# Substitutions in a minibinder against a CopG domain protein

The target was the bacterial ribbon-helix-helix protein CopG domain-containing protein.

Target sequence: MPRANETQKAERLNRARDLLLHVDQLSDAVGQLARDCSISARQAYRYLEQAQRLKEPVPPSEAKLAFTVKLPLSLVRRVRTYAAAKGLSISEVVSRALLALLPRGRGRG

Starting binder: SGFSESQKEEIRRSLERFLAEWRRMRENGEPEGLLHIVAMPDGRIPAIAADFDDPEAEVERDIREVLEAIA

The two are predicted to dock like this:
């Protein structure tokens, strides 16, 4: 799991931006960011460069409330055909599929 | 809906990105589909399924229904 996800990238960029506002020397900011985020000095430098160009803080990446997935055409059409045949909305089909695939568990809440 | 104004704006932007990707697929003739999902606080999962060959009016209608659901 050595790669940064979008949440980590946003957090690192905002920390880099804060360091630029409070630290006089770029080299000190590079060292501090590298330590704080457990990344290389090269990566810290890249974040600080990107942060210098930001006009606004990067919003924290929250748990996704909405997302898009690309699917094979045949699968999307099968979902639609199934929904029409059963008199269900796409939402109902997706909900049923996810609940059937994912454990509900008595303690999951 | 139970979303904050910030969360509603995030969902609106995600729908804009969904529409843009769908239009790109249509313009390029890419034979693929998209599924857009919103996780509601009450456990409902509004979803839009679209393929590159759908009428744009239907895709736009489905988007409007999600926007109404989160309002």
């Amino acid at each position: 799991m050595p790669r940064a996800n979008e949440t980590q990238k946003a957090e690192r960029l905002n920390r880099a931006r804060d360091l630029l506002l409070h630290v006089d020397q770029l080299s000190d900011a590079v060292g501090q960011l590298a330590r704080d985020c457990s990344i290389s000095a090269r990566q810290a430098y890249r974040y600080l460069e990107q942060a210098q160009r930001l006009k606004e803080p990067v919003p924290p990446s929250e748990a996704k409330l909405a997302f898009t997935v690309k699917l094979p055409l045949s699968l999307v059409r099968r979902v639609r055909t199934y929904a029409a045949a059963k008199g269900l909305s796409i939402s109902e089909v997706v909900s049923r599929a996810l609940l059937a695939l994912l454990p509900r568990g008595r303690g999951r809440g | 809906s139970g979303f904050s104004e910030s969360q509603k704006e995030e969902i609106r932007r995600s729908l804009e990105r969904f529409l843009a990707e769908w239009r790109r697929m249509r313009e390029n003739g890419e034979p693929e589909g998209l599924l857009h999902i919103v996780a509601m606080p009450d456990g409902r999962i509004p979803a839009i399924a679209a393929d590159f060959d759908d009428p744009e009016a239907e895709v736009e209608r489905d988007i409007r229904e999600v926007l109404e659901a989160i309002a």

All structures and binding outcomes described here were predicted by computation, and none was measured.

## Mutant 1: Pro31 to Asp, Asp51 to Met

This pair was computed to be roughly neutral, and the starting design remained the baseline. Asp51 had formed a salt bridge with target Arg77, whereas Met51 lay against target Leu73, Val76, Arg77 and Arg80. Broader packing may have offset the lost charge pair. Binder position 31 only grazed target Leu73 with either residue.

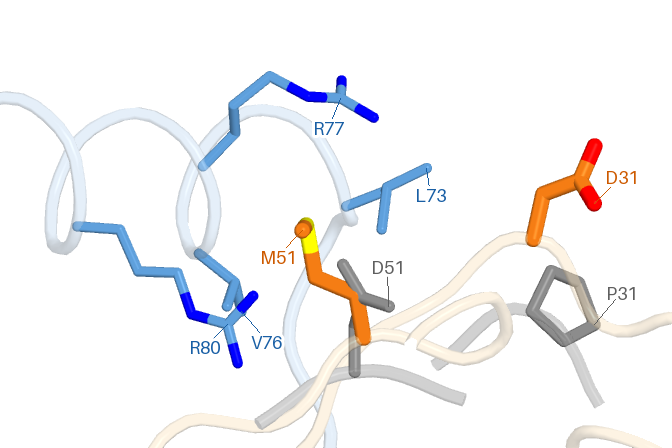
Asp51 to Met and Pro31 to Asp, with old side chains gray, new ones orange, and target Leu73, Val76, Arg77 and Arg80 blue. The close-ups each come from a single predicted structure, whose polar contacts are dashed; the text counts only contacts that most of the models share.

## Mutant 2: Gly33 to Tyr, Leu35 to Gln

The mutant was computed to be strongly unfavorable, and no reliable complex emerged. Gly33 and Leu35, in the binder's first strand, had made backbone hydrogen bonds with target Leu71 and Val69. Leu35 also met target Val69, Leu71 and Val94, a hydrophobic patch probably ill suited to glutamine. Tyrosine may have crowded the strand pairing.

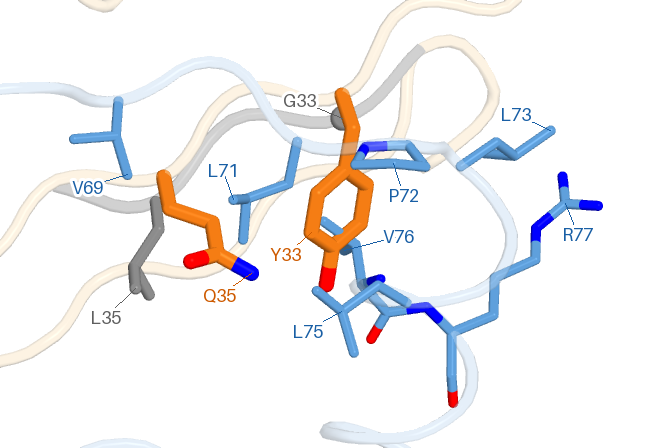
Leu35 to Gln and Gly33 to Tyr, overlaid on the baseline pose near target Val69, Leu71 and Val76.

## Mutant 3: Asp51 to Glu, Asp54 to Asn

Computed to be favorable, these substitutions became the baseline. Glu51, in the binder's second strand, formed salt bridges with both target Arg77 and Arg80, where the shorter aspartate had paired only with Arg77. Asn54 gave up its position's bridge to target Arg80, for which glutamate's extra reach plausibly compensated.

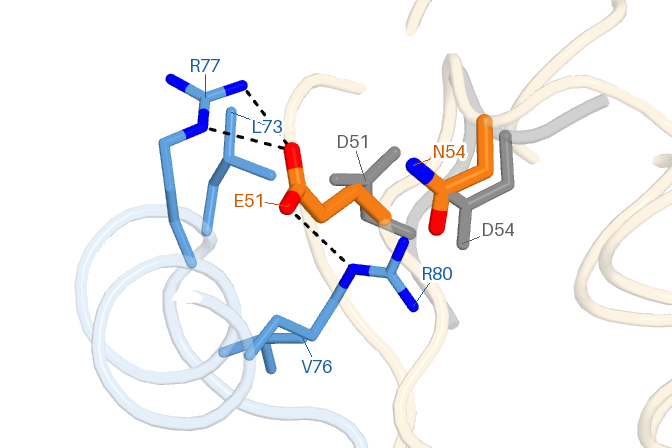
Asp51 to Glu and Asp54 to Asn beside target Leu73, Arg77 and Arg80.

## Mutant 4: Ala39 to Leu, Asn54 to Asp

The combination was computed to be favorable and was carried forward. Leu39 kept the backbone hydrogen bond to target Leu65 and added hydrophobic contact with target Phe67. Restoring Asp54 recovered its salt bridge to target Arg80, now alongside binder Glu51. Either gain could have contributed.

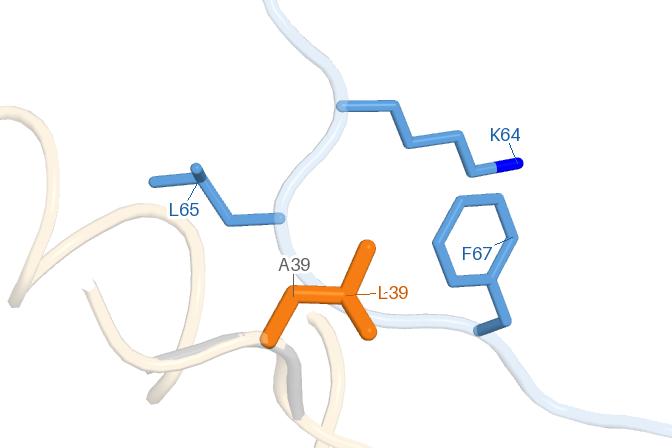
Ala39 to Leu near target Leu65 and Phe67, with the old binder overlaid on the new pose.

## Mutant 5: Leu34 to Asp, Val38 to Met

These changes were computed to be highly unfavorable, leaving the binder without a dependable placement. Leu34 had rested against target Lys70, while Val38 only brushed target Leu65 and Ala66. Although aspartate can pair with lysine, it is a poor strand former and may have unsettled the binder's first strand.

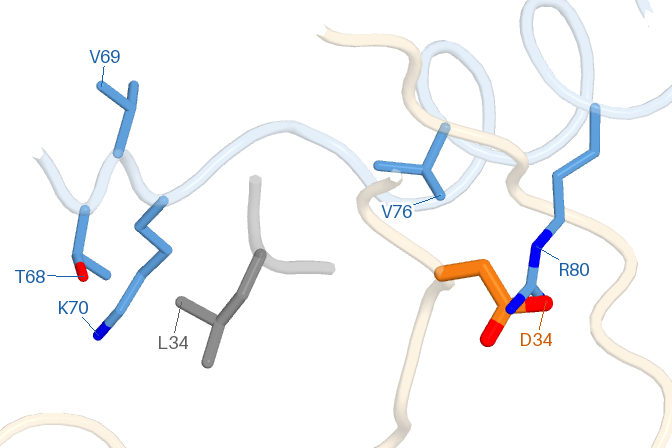
Leu34 to Asp, overlaid on the baseline pose near target Thr68, Val69 and Lys70.

## Mutant 6: Ile37 to Leu, Ala49 to Glu

The computed effect was strongly unfavorable. Leu37 kept its backbone bond to target Phe67, but its side chain shifted from that ring to target Val94. Glu49 gained a salt bridge to target Arg80 while losing alanine's backbone hydrogen bond to it. The added charge pair apparently could not make up for the rearrangement.

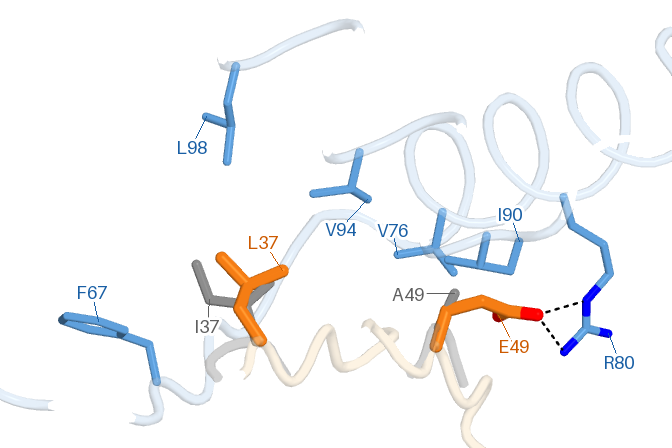
Ile37 to Leu and Ala49 to Glu among target Phe67, Arg80, Ile90 and Val94.

## Mutant 7: Leu35 to Tyr, Val38 to Phe

Together, the two aromatics were computed to be very unfavorable, with no trustworthy bound structure. Leu35 had fitted against target Leu71 and Val94, whereas Val38 was peripheral. Like the glutamine mutant, this suggested that binder position 35 needs an aliphatic side chain, though neither substitution was tested alone.

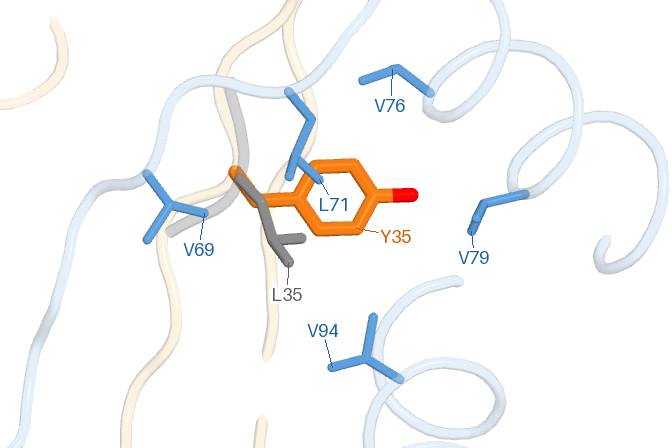
Leu35 to Tyr beside target Val69, Leu71 and Val94.

## Mutant 8: Glu10 to Pro, Pro46 to Lys

This mutant was computed to be favorable and became the baseline. Binder position 10, in the first helix, had no persistent target contact before or after, and position 46 only skimmed target Ser91. Binder Ile11 gained contact with target Ala66, while binder Ala49 lost contact with target Ile90. These shifts did not explain the improvement.

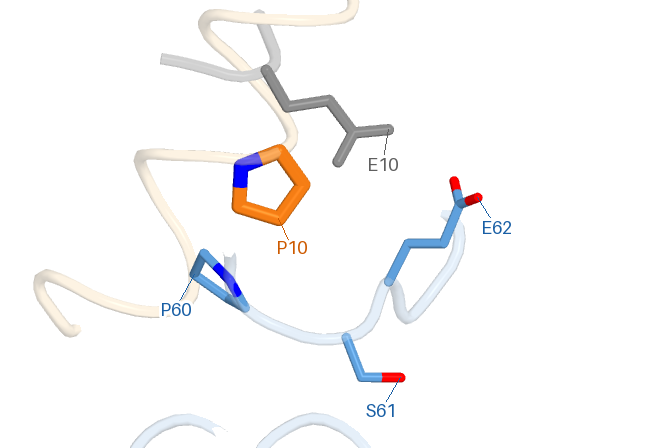
Glu10 to Pro with target Pro60, Ser61 and Glu62.

## Mutant 9: Phe18 to Arg, Leu34 to Pro

A strongly unfavorable result was computed, and the complex could not be modelled with confidence. Phe18 had lightly touched target Thr68, and Leu34 had lain along target Lys70. Proline lacks a backbone amide hydrogen and may have distorted the strand, while arginine may have disturbed the packing of the binder's helix.

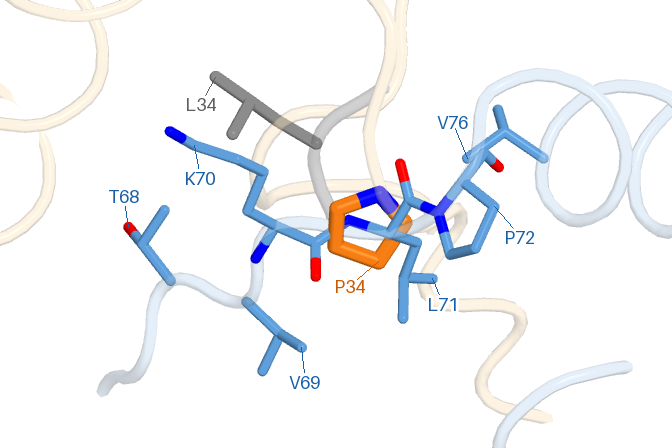
Leu34 to Pro, overlaid on the baseline pose near target Thr68, Lys70 and Leu71.

## Mutant 10: His36 to Ile, Ala47 to Val

The pair was computed to be unfavorable. Ala47 had sat against target Ile90, and valine extended this packing to target Ser91 and Val94. However, binder Leu35 lost target Val94 and binder Leu39 lost target Phe67, suggesting that added bulk displaced existing contacts. Binder position 36 stayed marginal.

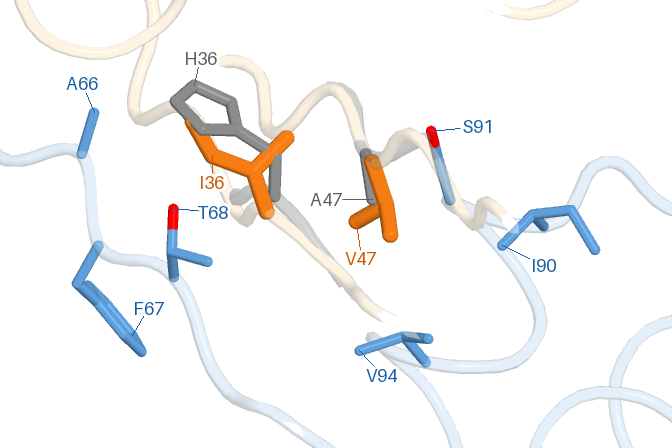
Ala47 to Val and His36 to Ile near target Phe67, Thr68, Ile90 and Val94.

## Mutant 11: Pro10 to Val, Ala50 to Tyr

These substitutions were computed to be highly unfavorable. Val10, like proline, made no lasting target contact, and Tyr50 scarcely reached target Val76. The flanking binder residues Ala49 and Glu51 lost, respectively, a backbone hydrogen bond and packing with target Arg80, so the large ring may have shifted the second strand.

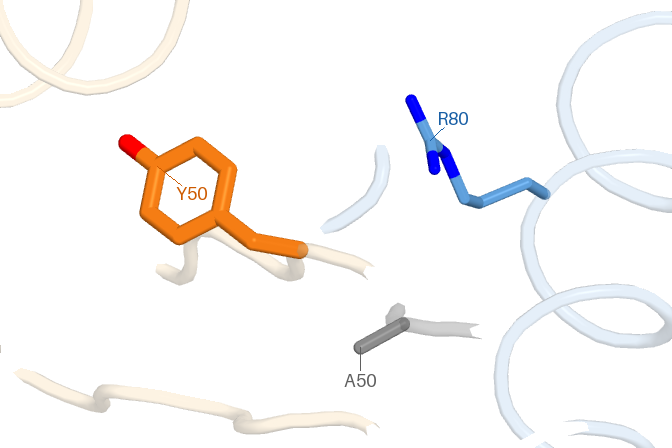
Ala50 to Tyr beside target Arg80.

## Mutant 12: Glu21 to Ile, Ile37 to Leu

The computed outcome was essentially neutral, so the baseline stood. Ile21 could not keep the salt bridge to target Lys70, but binder Glu32 formed one, perhaps compensating. Leu37 preserved the backbone bond to target Phe67. Its tolerance here pointed toward Glu49 as the liability in mutant 6, although the backgrounds differed.

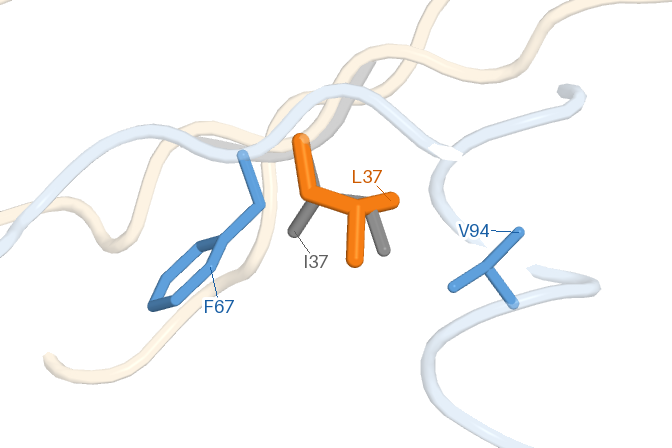
Ile37 to Leu with target Phe67 and Val94.

## Mutant 13: Glu32 to Arg, Ala47 to Ile

Relative to the baseline, this mutant was computed to be unfavorable. Arg32 stayed against target Lys70, now a like charge, and hydrogen bonded to the backbone of target Leu71. Ile47 covered target Ile90, Ser91 and Val94. As with valine, binder Leu35 lost its hold on target Val94, hinting at competition for that surface.

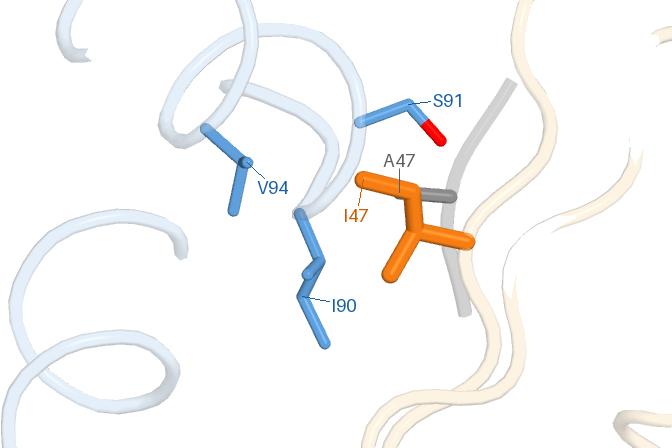
Ala47 to Ile against target Ile90, Ser91 and Val94.

## Mutant 14: Gly33 to Glu, Leu39 to Trp

The two changes were computed to be strongly unfavorable. Both positions kept their backbone pairing, and Glu33 added contacts with target Leu73, Ser74 and Val76. Trp39 leaned on target Leu65 instead of Phe67, while binder Phe3 and Gln7 lost their contacts with that leucine. Crowding at either end of the strand was a plausible cause.

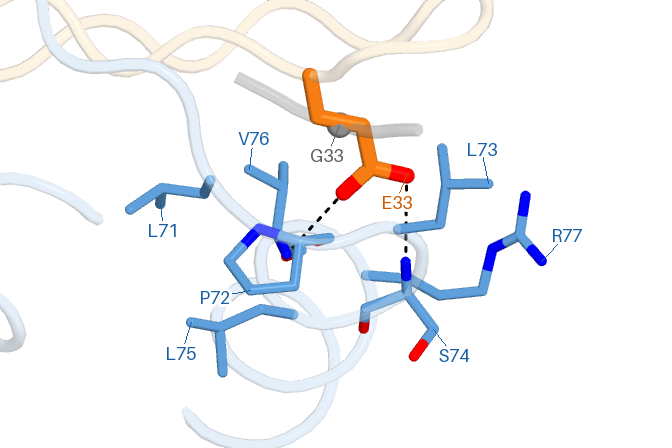
Gly33 to Glu near target Leu71, Leu73, Ser74 and Val76.

## Mutant 15: Gly33 to Met, Phe52 to Leu

This combination was computed to be very unfavorable. Met33 reached target Leu71, Val76 and Ile90, but binder Ala47 lost target Ile90 and binder Ala49 lost its bond to target Arg80. Leu52 did not maintain phenylalanine's contact with target Leu73. All three mutants replacing Gly33 fared badly, suggesting little room for a side chain there.

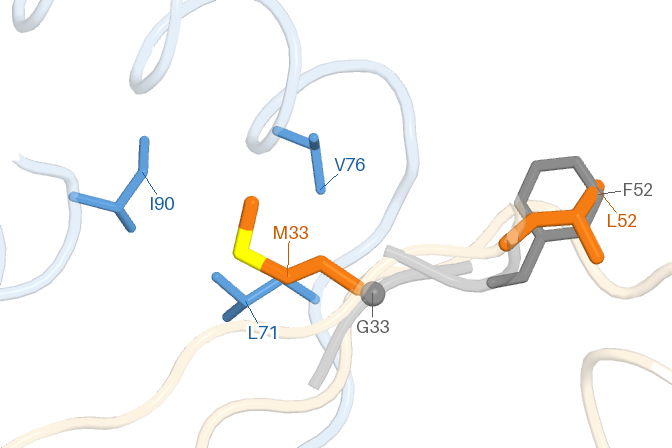
Gly33 to Met and Phe52 to Leu with target Leu71, Val76 and Ile90, the old binder overlaid on the new pose.

## Mutant 16: Ser6 to Met, Ala47 to Leu

An unfavorable effect was computed for this pair. Met6, in the first helix, only grazed target Glu62. Leu47 spread across target Ile90, Ser91 and Val94, and binder Leu35 again lost target Val94. The same exchange with three different partner substitutions supported a preference for alanine.

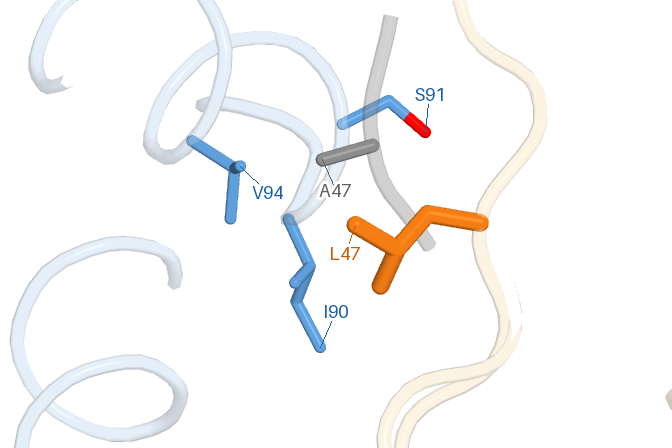
Ala47 to Leu beside target Ile90, Ser91 and Val94.

## Mutant 17: Glu21 to Asp, Leu34 to Ser

Shortening both side chains was computed to be highly unfavorable. Both still touched target Lys70, but that lysine lost its salt bridge from binder position 21 and its contact with binder Glu32. As with aspartate and proline, serine at position 34 may have removed nonpolar support for the first strand.

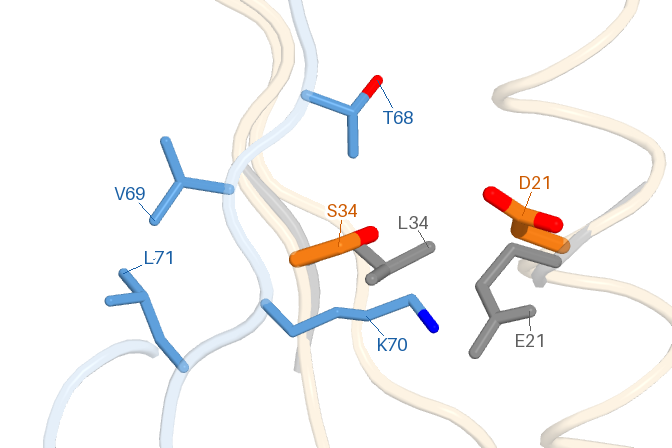
Leu34 to Ser and Glu21 to Asp near target Thr68 and Lys70.

## Mutant 18: Phe18 to Tyr, Phe52 to Val

The mutant was computed to be unfavorable. Tyr18 remained at the fringe of target Thr68. Val52 lost the loop's contact with target Leu73, as Leu52 had, and binder Glu51 no longer packed against target Arg80. Phenylalanine's longer reach may be needed in this loop.

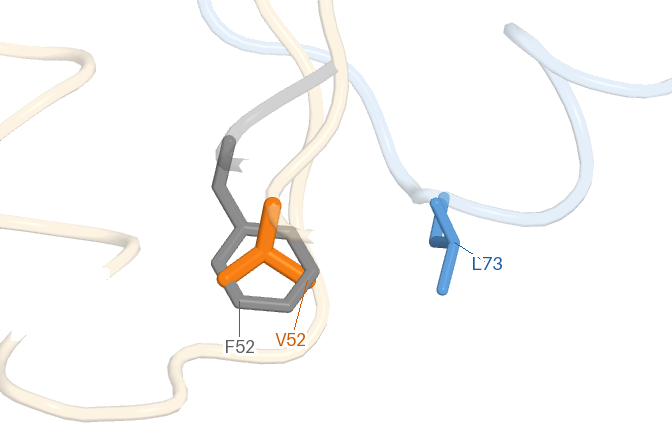
Phe52 to Val with target Leu73.

## The resulting design

Mutant 8 was the best overall, computed to be far more favorable than the start and with a confidently predicted interface. It carried Glu10 to Pro, Ala39 to Leu, Pro46 to Lys and Asp51 to Glu.

Final binder: SGFSESQKEPIRRSLERFLAEWRRMRENGEPEGLLHIVLMPDGRIKAIAAEFDDPEAEVERDIREVLEAIA

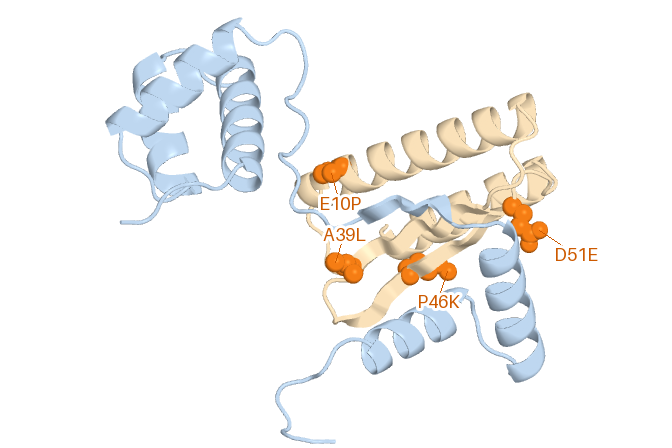
The final complex, with the target pale blue, the binder pale orange and the substituted side chains as orange spheres.

## What this target wants from a binder

The predictions favored a binder strand whose positions 33, 35, 37 and 39 paired with the backbone of target Leu71, Val69, Phe67 and Leu65. Along it they preferred Gly33, Leu34 against target Lys70, Leu35 against target Leu71 and Val94, and Leu39 against target Phe67. Position 37 appeared to accept isoleucine or leucine.

Facing the target's helices, they favored acidic Glu51 and Asp54 near target Arg77 and Arg80, aromatic Phe52 on target Leu73, and small alanines at binder positions 47, 49 and 50.

Because substitutions came in pairs, individual preferences remained inferences. The predictions argued against replacing binder Gly33, putting polar residues or proline at 34, putting polar or aromatic residues at 35, shrinking Phe52, or enlarging those alanines. Larger side chains often gained contacts of their own while established ones disappeared elsewhere.